# Editing a minibinder against a molybdopterin synthase sulfur carrier subunit

The target was the molybdopterin synthase sulfur carrier subunit from Planctomycetota.

Target sequence: MNLNILLFASLKDAAGSSTIEIQMTEGDRVADLIEAIRRDHPQLSERLDHVRVALGDEFVTPETVITEGAELALIPPVSGG

Starting binder: PNYYYAGITDPQDFLEIAKYYLRAFRKVRGKVSNNPSPGERKILRSYLESALSLIYGYKEMAKGKNDEEILRILKKMEKMEKVVLALLAAQ

This is the structural model for those sequences.
């Protein structure tokens, strides 16, 4: 499955785009997405250490399975933790 | 202080990020009991910290500007803050 990932603020600036496209396999998890982004977009790698991942209307965990057609966004941290 | 919220300098980025927090909070609020567990309290404190950071960052960026949509979102963020405080106060 091919996913479009929305980027904001410092992530958008580092990527040079408001979206990135990531190829995923059915059954892959958010942790797999993050590692795929590190691989495909190494300029984002250190910024990914503390992002929140939004899947639709929810912030999700690394163990969350990504389904086809998912709306995904990477939200940089807005507080110190 | 604006560095703390990932360098949000574009009002449009603030608006979109705030919307994600508001939507996520509505889902969490629907699942959290009125007597939150320790784990639920940790999640609620995270939302409180994010709300405070976004409210502060917006006020700094938008000084002297009146964007109706941003002001509406700021009001919703302040409401989220108050709801979280009320839930955390319930023991």
């Amino acid at each position: 499955m091919n996913l479009n990932i929305l980027l904001f603020a410092s992530l958008k600036d580092a990527a040079g785009s408001s979206t990135i496209e990531i190829q995923m396999t059915e059954g892959d998890r958010v942790a797999d997405l993050i590692e795929a982004i590190r691989r495909d977009h190494p300029q984002l790698s250190e910024r990914l250490d503390h992002v929140r991942v939004a899947l639709g209307d929810e912030f999700v965990t690394p163990e969350t399975v990504i389904t086809e057609g998912a709306e995904l966004a990477l939200i940089p941290p807005v507080s110190g933790g | 202080p604006n560095y703390y919220y990932a360098g949000i300098t574009d009002p449009q980025d603030f608006l979109e990020i705030a919307k994600y927090y508001l939507r996520a909070f509505r889902k969490v609020r629907g699942k959290v009991s009125n007597n939150p567990s320790p784990g639920e309290r940790k999640i609620l404190r995270s939302y409180l910290e994010s709300a405070l950071s976004l409210i502060y960052g917006y006020k700094e960026m938008a000084k002297g500007k009146n964007d109706e949509e941003i002001l509406r979102i700021l009001k919703k963020m302040e409401k989220m803050e108050k709801v979280v405080l009320a839930l955390l106060a319930a023991q």

Every structure described here, and every gain, loss or tie, was computed rather than measured.

## Y21D

With Y21D, the binder was predicted to rank far below the starting design. Y21, on the binder's second helix, had hydrogen-bonded to the target's R52 and rested against R52, F59 and V78. The aspartate mutant could not be placed reliably on the target. A negative charge might seem a good partner for arginine, but aspartate is probably too short and polar to replace a ring among these hydrophobic neighbors.

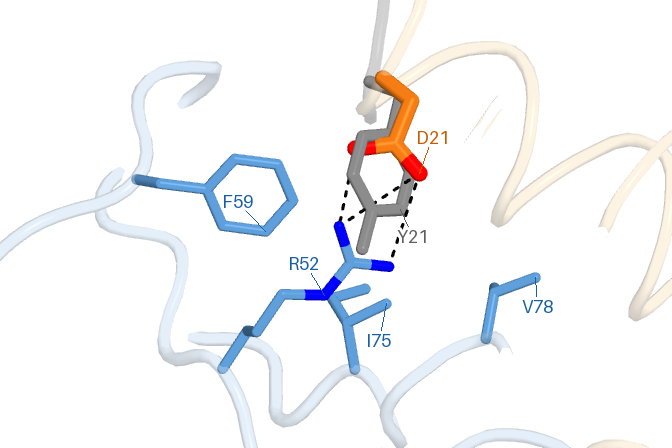
Y21D beside target residues R52, F59, I75 and V78, with the old side chain in gray, the new one in orange and the target's residues in blue. Dashes in these pictures mark polar contacts in a single prediction; the text follows the consensus of the predictions, so the two can differ.

## Y20R and R23Q

The Y20R and R23Q mutant's affinity was estimated to be lower than the starting design's. On helix 2, Y20 had covered a hydrophobic patch formed by the target's F8, A54, F59, A73 and I75, of which arginine kept only I75. R23 had made a salt bridge to the target's D57, which glutamine merely grazed, although the binder's K27 took up a bridge there. Either edit could have caused the drop.

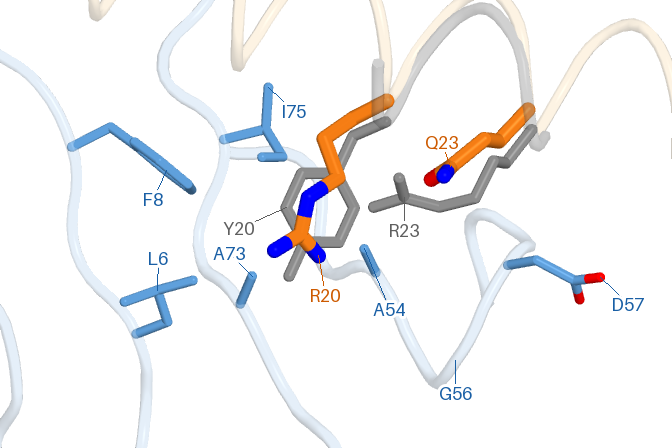
Y20R and R23Q, with target residues including F8, A54, D57 and I75.

## S50D and E69A

Together, S50D and E69A probably improved binding, according to the prediction. On helix 3, S50 had only brushed the target's R52, V78 and S79. Aspartate formed a salt bridge with R52, leaned on V78 and hydrogen-bonded to S79. The binder's D13, Y47 and S53 also gained packing against the target's A9, R52 and S79, respectively.

Position 69, on helix 4, made no lasting target contact before or after, so the new charge pair is the likelier explanation, though neither edit was tested alone. Both were carried forward.

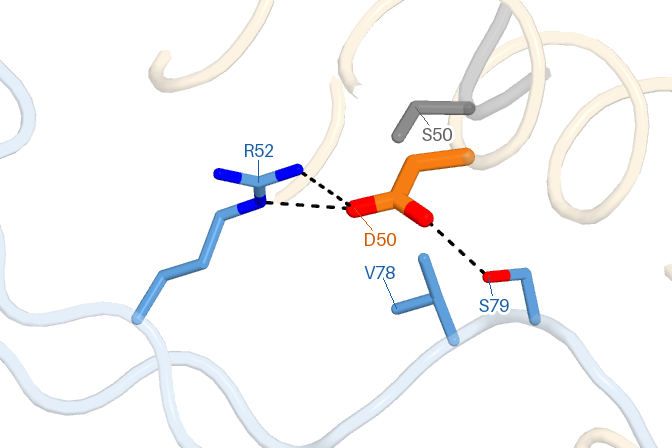
S50D beside the target's R52, V78 and S79.

## Y20I

With Y20I, the binder's predicted rank fell far below that of the best design so far. Isoleucine still met the target's F8, F59 and I75 but lost A54 and A73, and packing elsewhere against the target's A9, P76 and R52 disappeared. Being hydrophobic was apparently not enough: a short, branched side chain cannot span as much surface as tyrosine.

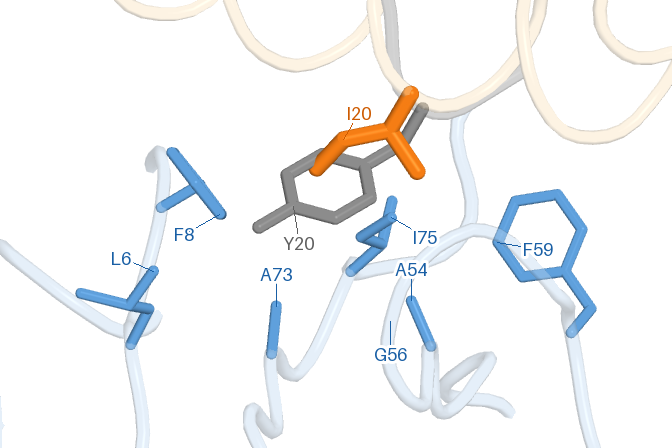
Y20I among target residues including F8, A54, F59, A73 and I75.

## D13N

The D13N mutant's estimated affinity was far lower than that of the best design so far. The binder's D13, on helix 2, had touched the target's A9, hydrogen-bonded to its backbone and formed a salt bridge with the target's K12. With asparagine, no dependable binding arrangement emerged. Since the two side chains are nearly the same size, the charged carboxylate was probably what mattered.

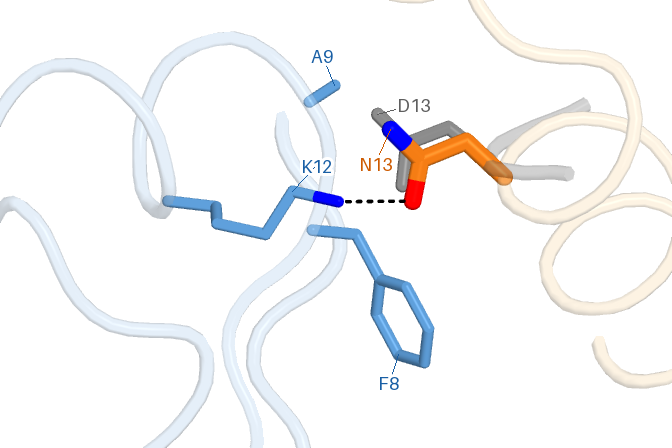
D13N next to the target's F8, A9 and K12.

## D10R and I17V

D10R with I17V was predicted to impair binding severely. The binder's loop residue D10 had formed a salt bridge with the target's K12, while I17 on helix 2 had nestled against the target's F8, I75 and P76. The mutant's position on the target was uncertain. Arginine could repel K12 and the smaller valine could leave a gap, but their effects were not separated.

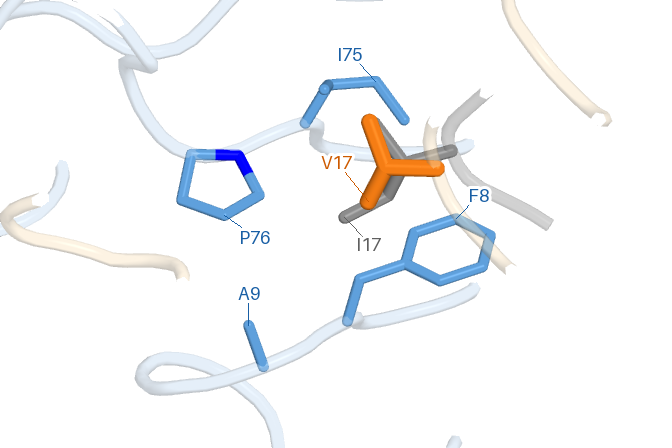
I17V beside the target's F8, A9, I75 and P76.

## Q12R and D50S

With Q12R and D50S, the binder was expected to rank below the best design so far. Position 12, on helix 2, had no persistent target contact in either form. Restoring serine at position 50 kept contact with the target's V78 but gave up the salt bridge to R52 and the hydrogen bond to S79. This fits a useful role for D50, though Q12R may also have contributed.

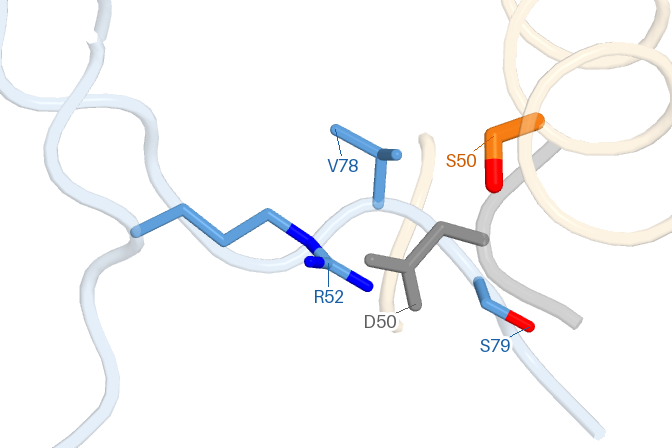
D50S with the target's R52, V78 and S79.

## D13Q and Y20F

The affinity of the D13Q and Y20F mutant was estimated to be far below that of the best design so far. No trustworthy complex was obtained. Glutamine removed the charge that had paired with the target's K12, and phenylalanine removed the hydroxyl from the ring covering the hydrophobic patch. The earlier D13N result suggests that losing the charge could have been enough, without ruling out a cost from Y20F.

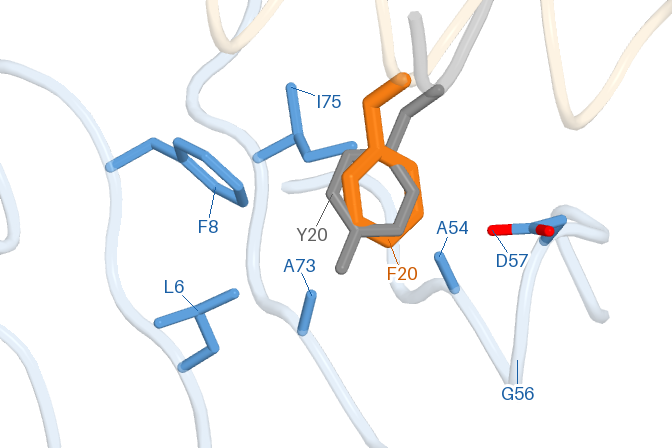
Y20F among target residues including F8, A54, D57 and I75.

## Y21W and S53H

Y21W with S53H probably weakened binding greatly, as the prediction had it. Y21 had hydrogen-bonded to the target's R52, and S53 on helix 3 to the backbone of the target's V78. Both replacements are bulkier and put their polar atoms in different places. They may have crowded this area, but the modelled complex was too uncertain to show it.

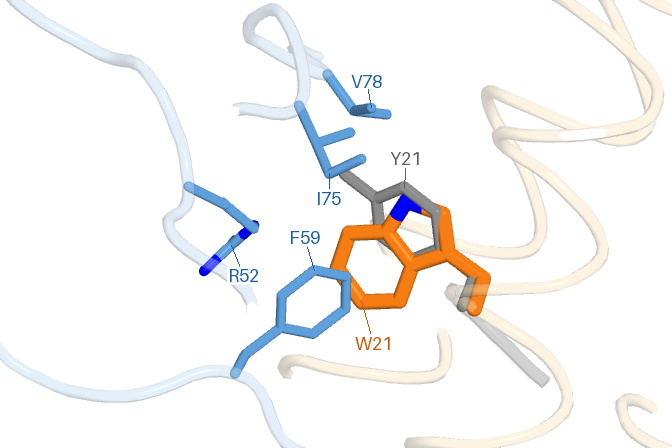
Y21W beside the target's R52, F59, I75 and V78.

## I8Y and Y21V

With I8Y and Y21V, the binder was predicted to rank far beneath the best design so far, and it found no convincing fit. The binder's I8, in a loop, had only skimmed the target's A9, whereas Y21 had engaged the target's R52, F59 and V78. Valine lacks both tyrosine's reach and its hydroxyl, making it the stronger suspect, though the added bulk at position 8 could also matter.

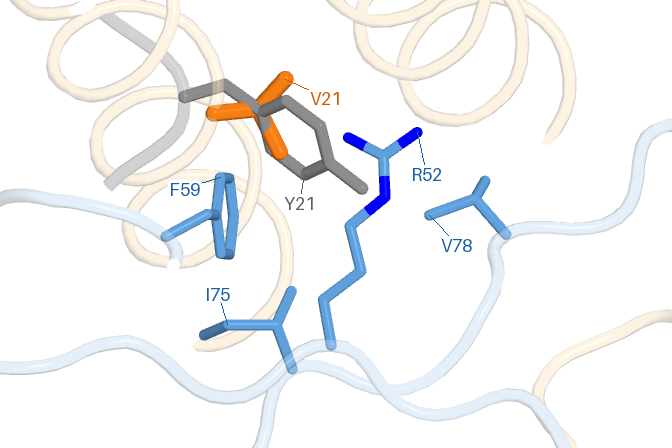
Y21V with the target's R52, F59, I75 and V78.

## Y21W and S46A

The Y21W and S46A mutant's computed affinity was much lower than that of the best design so far. Y21 and the helix 3 residue S46 had each offered a hydroxyl for hydrogen bonding to the target's R52. With both gone, the binding geometry was unresolved. The cause could be the loss of partners for R52, the size of tryptophan, or both.

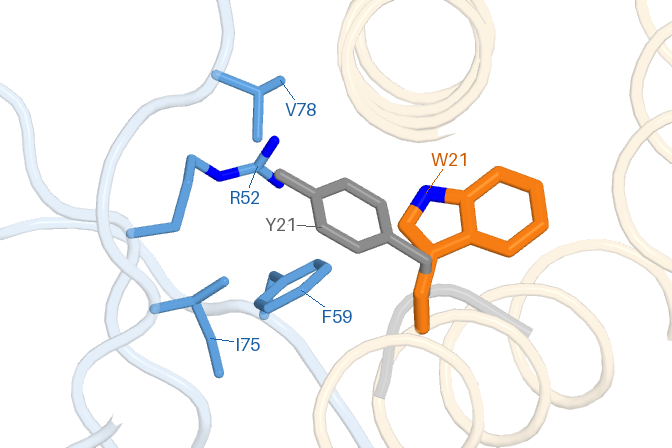
Y21W near target residues R52, F59, I75 and V78.

## Y47K

Y47K was predicted to impair binding sharply. On helix 3, Y47 had lain against the target's R52 and F59, and the lysine mutant could not be positioned with confidence. Lysine removed an aromatic surface and would bring a positive charge near R52, both plausibly unfavorable.

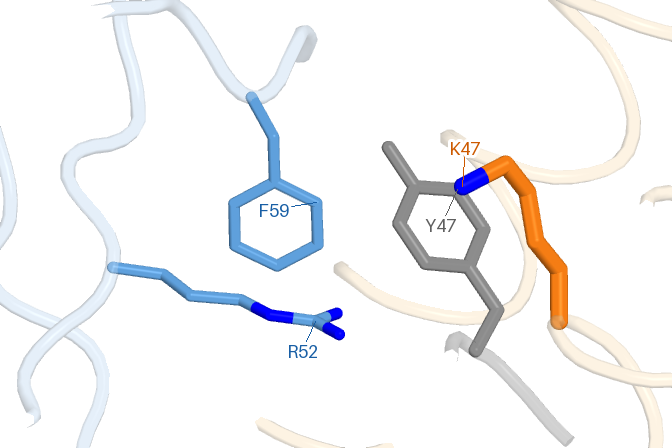
Y47K beside the target's R52 and F59.

## R26L

With R26L, the binder was predicted to rank above the best design so far. Neither side chain at this helix 2 position held a steady contact with the target. Elsewhere, the binder's D13 shifted its packing from the target's A9 to F8, while I17 and K27 lost touch with the target's I75 and D57, respectively. These contacts do not explain the gain. R26L was carried forward alongside S50D and E69A.

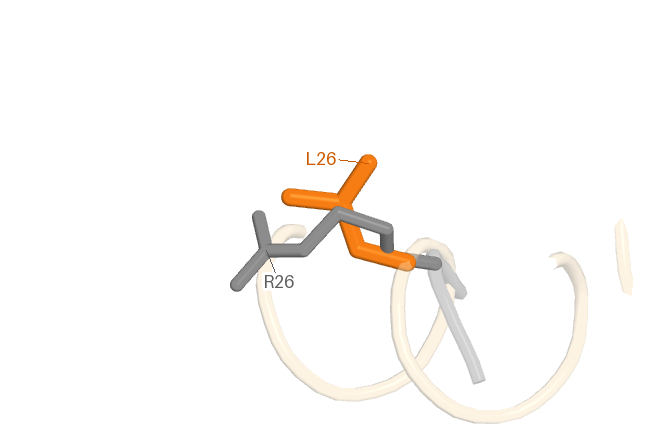
R26L, with no target residue near enough to be drawn.

## R72E

The R72E mutant's affinity was estimated to be close to that of the best design so far. Position 72, on helix 4, made no sustained target contact with either charge, which may be why the reversal was tolerated. A hydrogen bond appeared between the binder's T9 and the target's D13, without evident benefit. The edit was not kept.

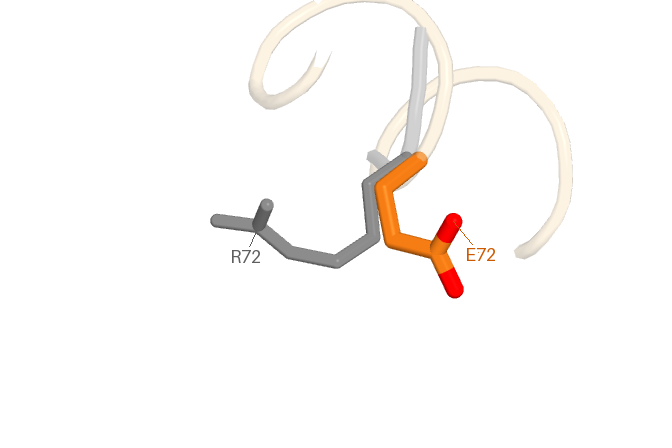
R72E, with no target residue within drawing distance.

## Y20I and L54I

Y20I with L54I was expected to weaken binding greatly. I20 again missed the target's A54 and A73, and the binder's R23 lost its salt bridge to the target's D57. On helix 3, binder position 54 touched the target's V78 as either leucine or isoleucine. The visible losses centered on helix 2, though a retained contact does not prove that L54I was harmless.

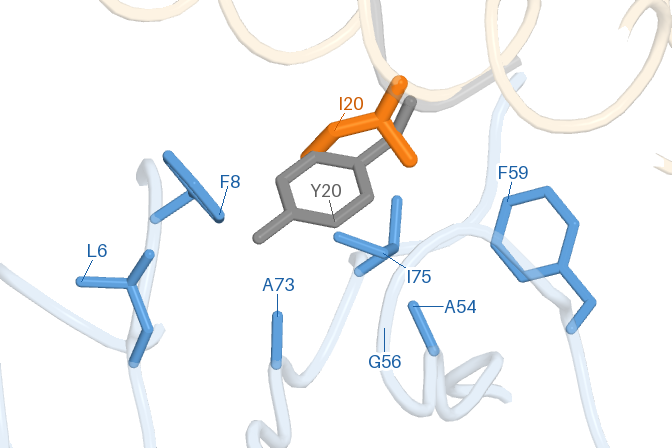
Y20I with target residues including F8, A54, F59, A73 and I75.

## D10Q and Y20F

With D10Q and Y20F, the binder's computed rank was far below that of the best design so far. Glutamine lost the salt bridge to the target's K12. F20 kept the target's A54, F59 and I75 and picked up D57, but lost F8 and A73. The binder's D13 and Y21 also lost packing against the target's F8 and R52, respectively. Tyrosine's hydroxyl may help seat the ring, but Y20F was only ever tested alongside the loss of a K12 partner.

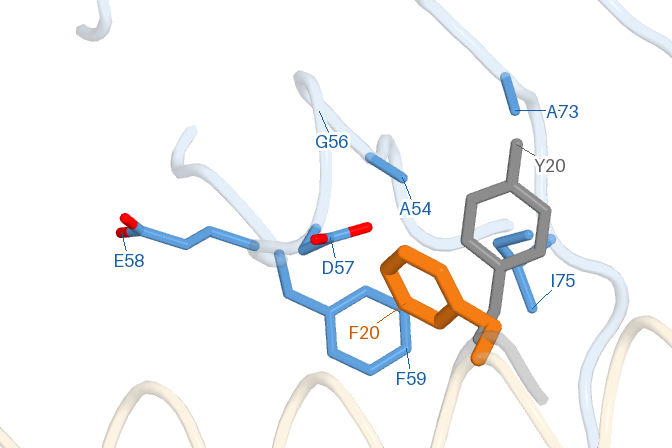
Y20F beside target residues including A54, D57, F59 and I75.

## Y4P and K59R

The Y4P and K59R mutant had an estimated affinity similar to that of the best design so far. On helix 1, Y4 had only glancing contact with the target's V78 and S79, and proline settled against V78. Binder position 59, on helix 3, had no regular target partner either way. Both positions appeared peripheral, and neither edit was kept.

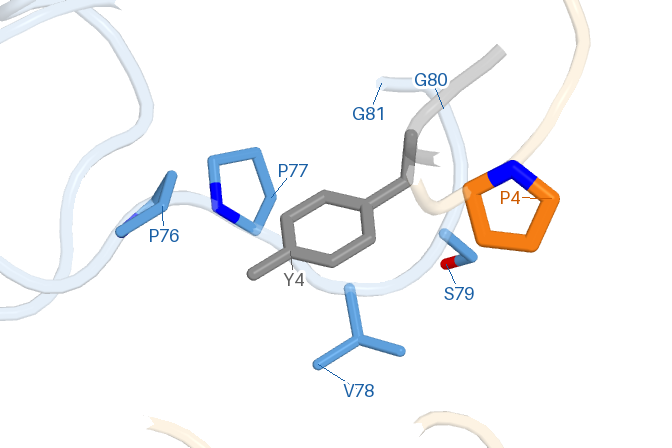
Y4P beside the target's tail, from P76 to G81.

## Y20I on the L26 background

Y20I, now the only edit to the design carrying L26, was predicted to impair binding. Isoleucine again reached the target's F8, F59 and I75 but not A54 or A73, and the salt bridge from the binder's R23 to the target's D57 disappeared. The drop was smaller than when L54I came with it, suggesting that L54I had added a cost in that pairing.

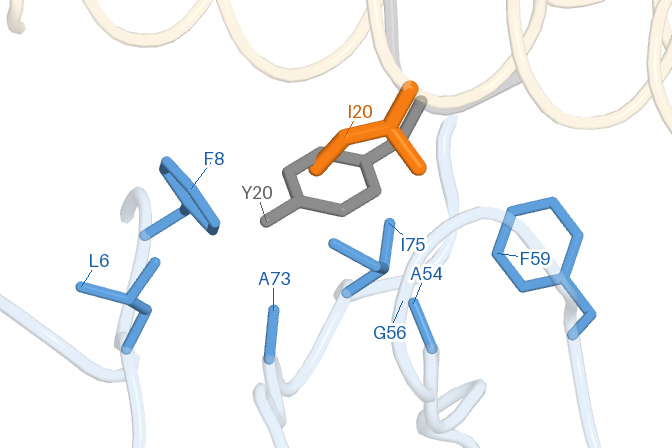
Y20I near target residues including F8, A54, F59, A73 and I75.

## N2D and I17L

With N2D and I17L, the binder was predicted to rank alongside the best design so far. Loop position 2 traded a faint contact with the target's G81 for one with S79. L17 kept the target's F8 and P76 and added I75, while the binder's Y20 lost contact with the target's F59. Leucine seemed an acceptable hydrophobic substitute of the same size, but neither edit was carried forward.

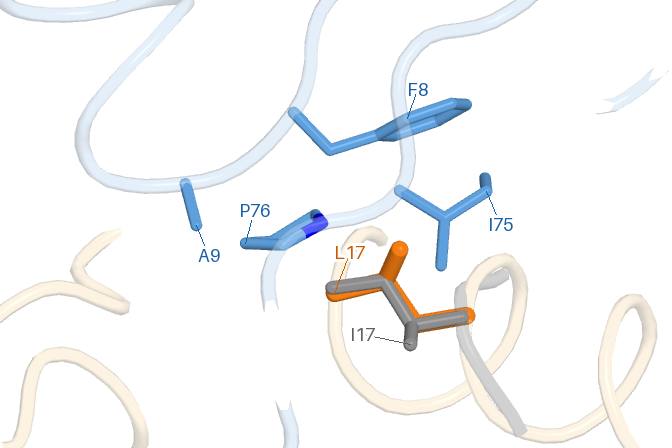
I17L beside the target's F8, A9, I75 and P76.

## The final design

The best design overall carried R26L, S50D and E69A. It was predicted to bind far better than the starting design, and its interface was modelled with confidence.

Final binder: PNYYYAGITDPQDFLEIAKYYLRAFLKVRGKVSNNPSPGERKILRSYLEDALSLIYGYKEMAKGKNDEAILRILKKMEKMEKVVLALLAAQ

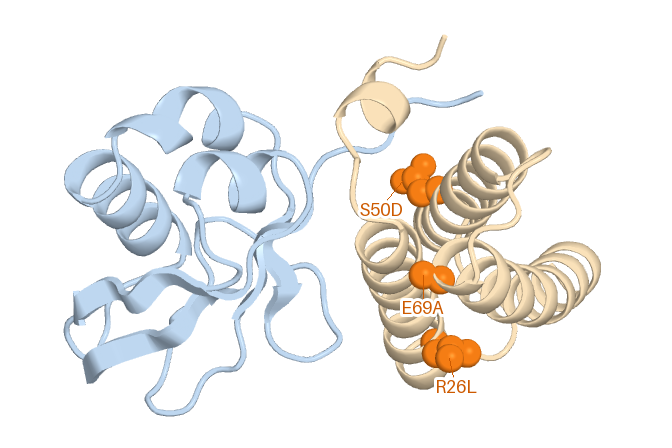
The whole final complex, with the target in pale blue, the binder in pale orange and the side chains changed by R26L, S50D and E69A as orange spheres.

## What this target wants from a binder

The predictions favored an aromatic center: binder Y20 across the target's F8, A54, F59, A73 and I75, Y21 against the target's R52, F59 and V78, and Y47 beside F59. Hydrophobic side chains flanked these rings, with isoleucine or apparently leucine at binder position 17, and leucine at 54 against the target's V78.

Around that center, they favored complementary charges. Aspartates at binder positions 10 and 13 faced the target's K12, with the clearest evidence for 13, and D50 faced the target's R52. The binder's R23 and K31 paired with the target's D57 and E58, although K31 was never varied. Away from the interface, leucine was preferred to arginine at position 26, for reasons the contacts did not reveal.

The predictions argued against replacing the central tyrosines, even with other hydrophobic residues, against neutralizing the acids facing K12, and against placing positive charge next to the target's K12 or R52.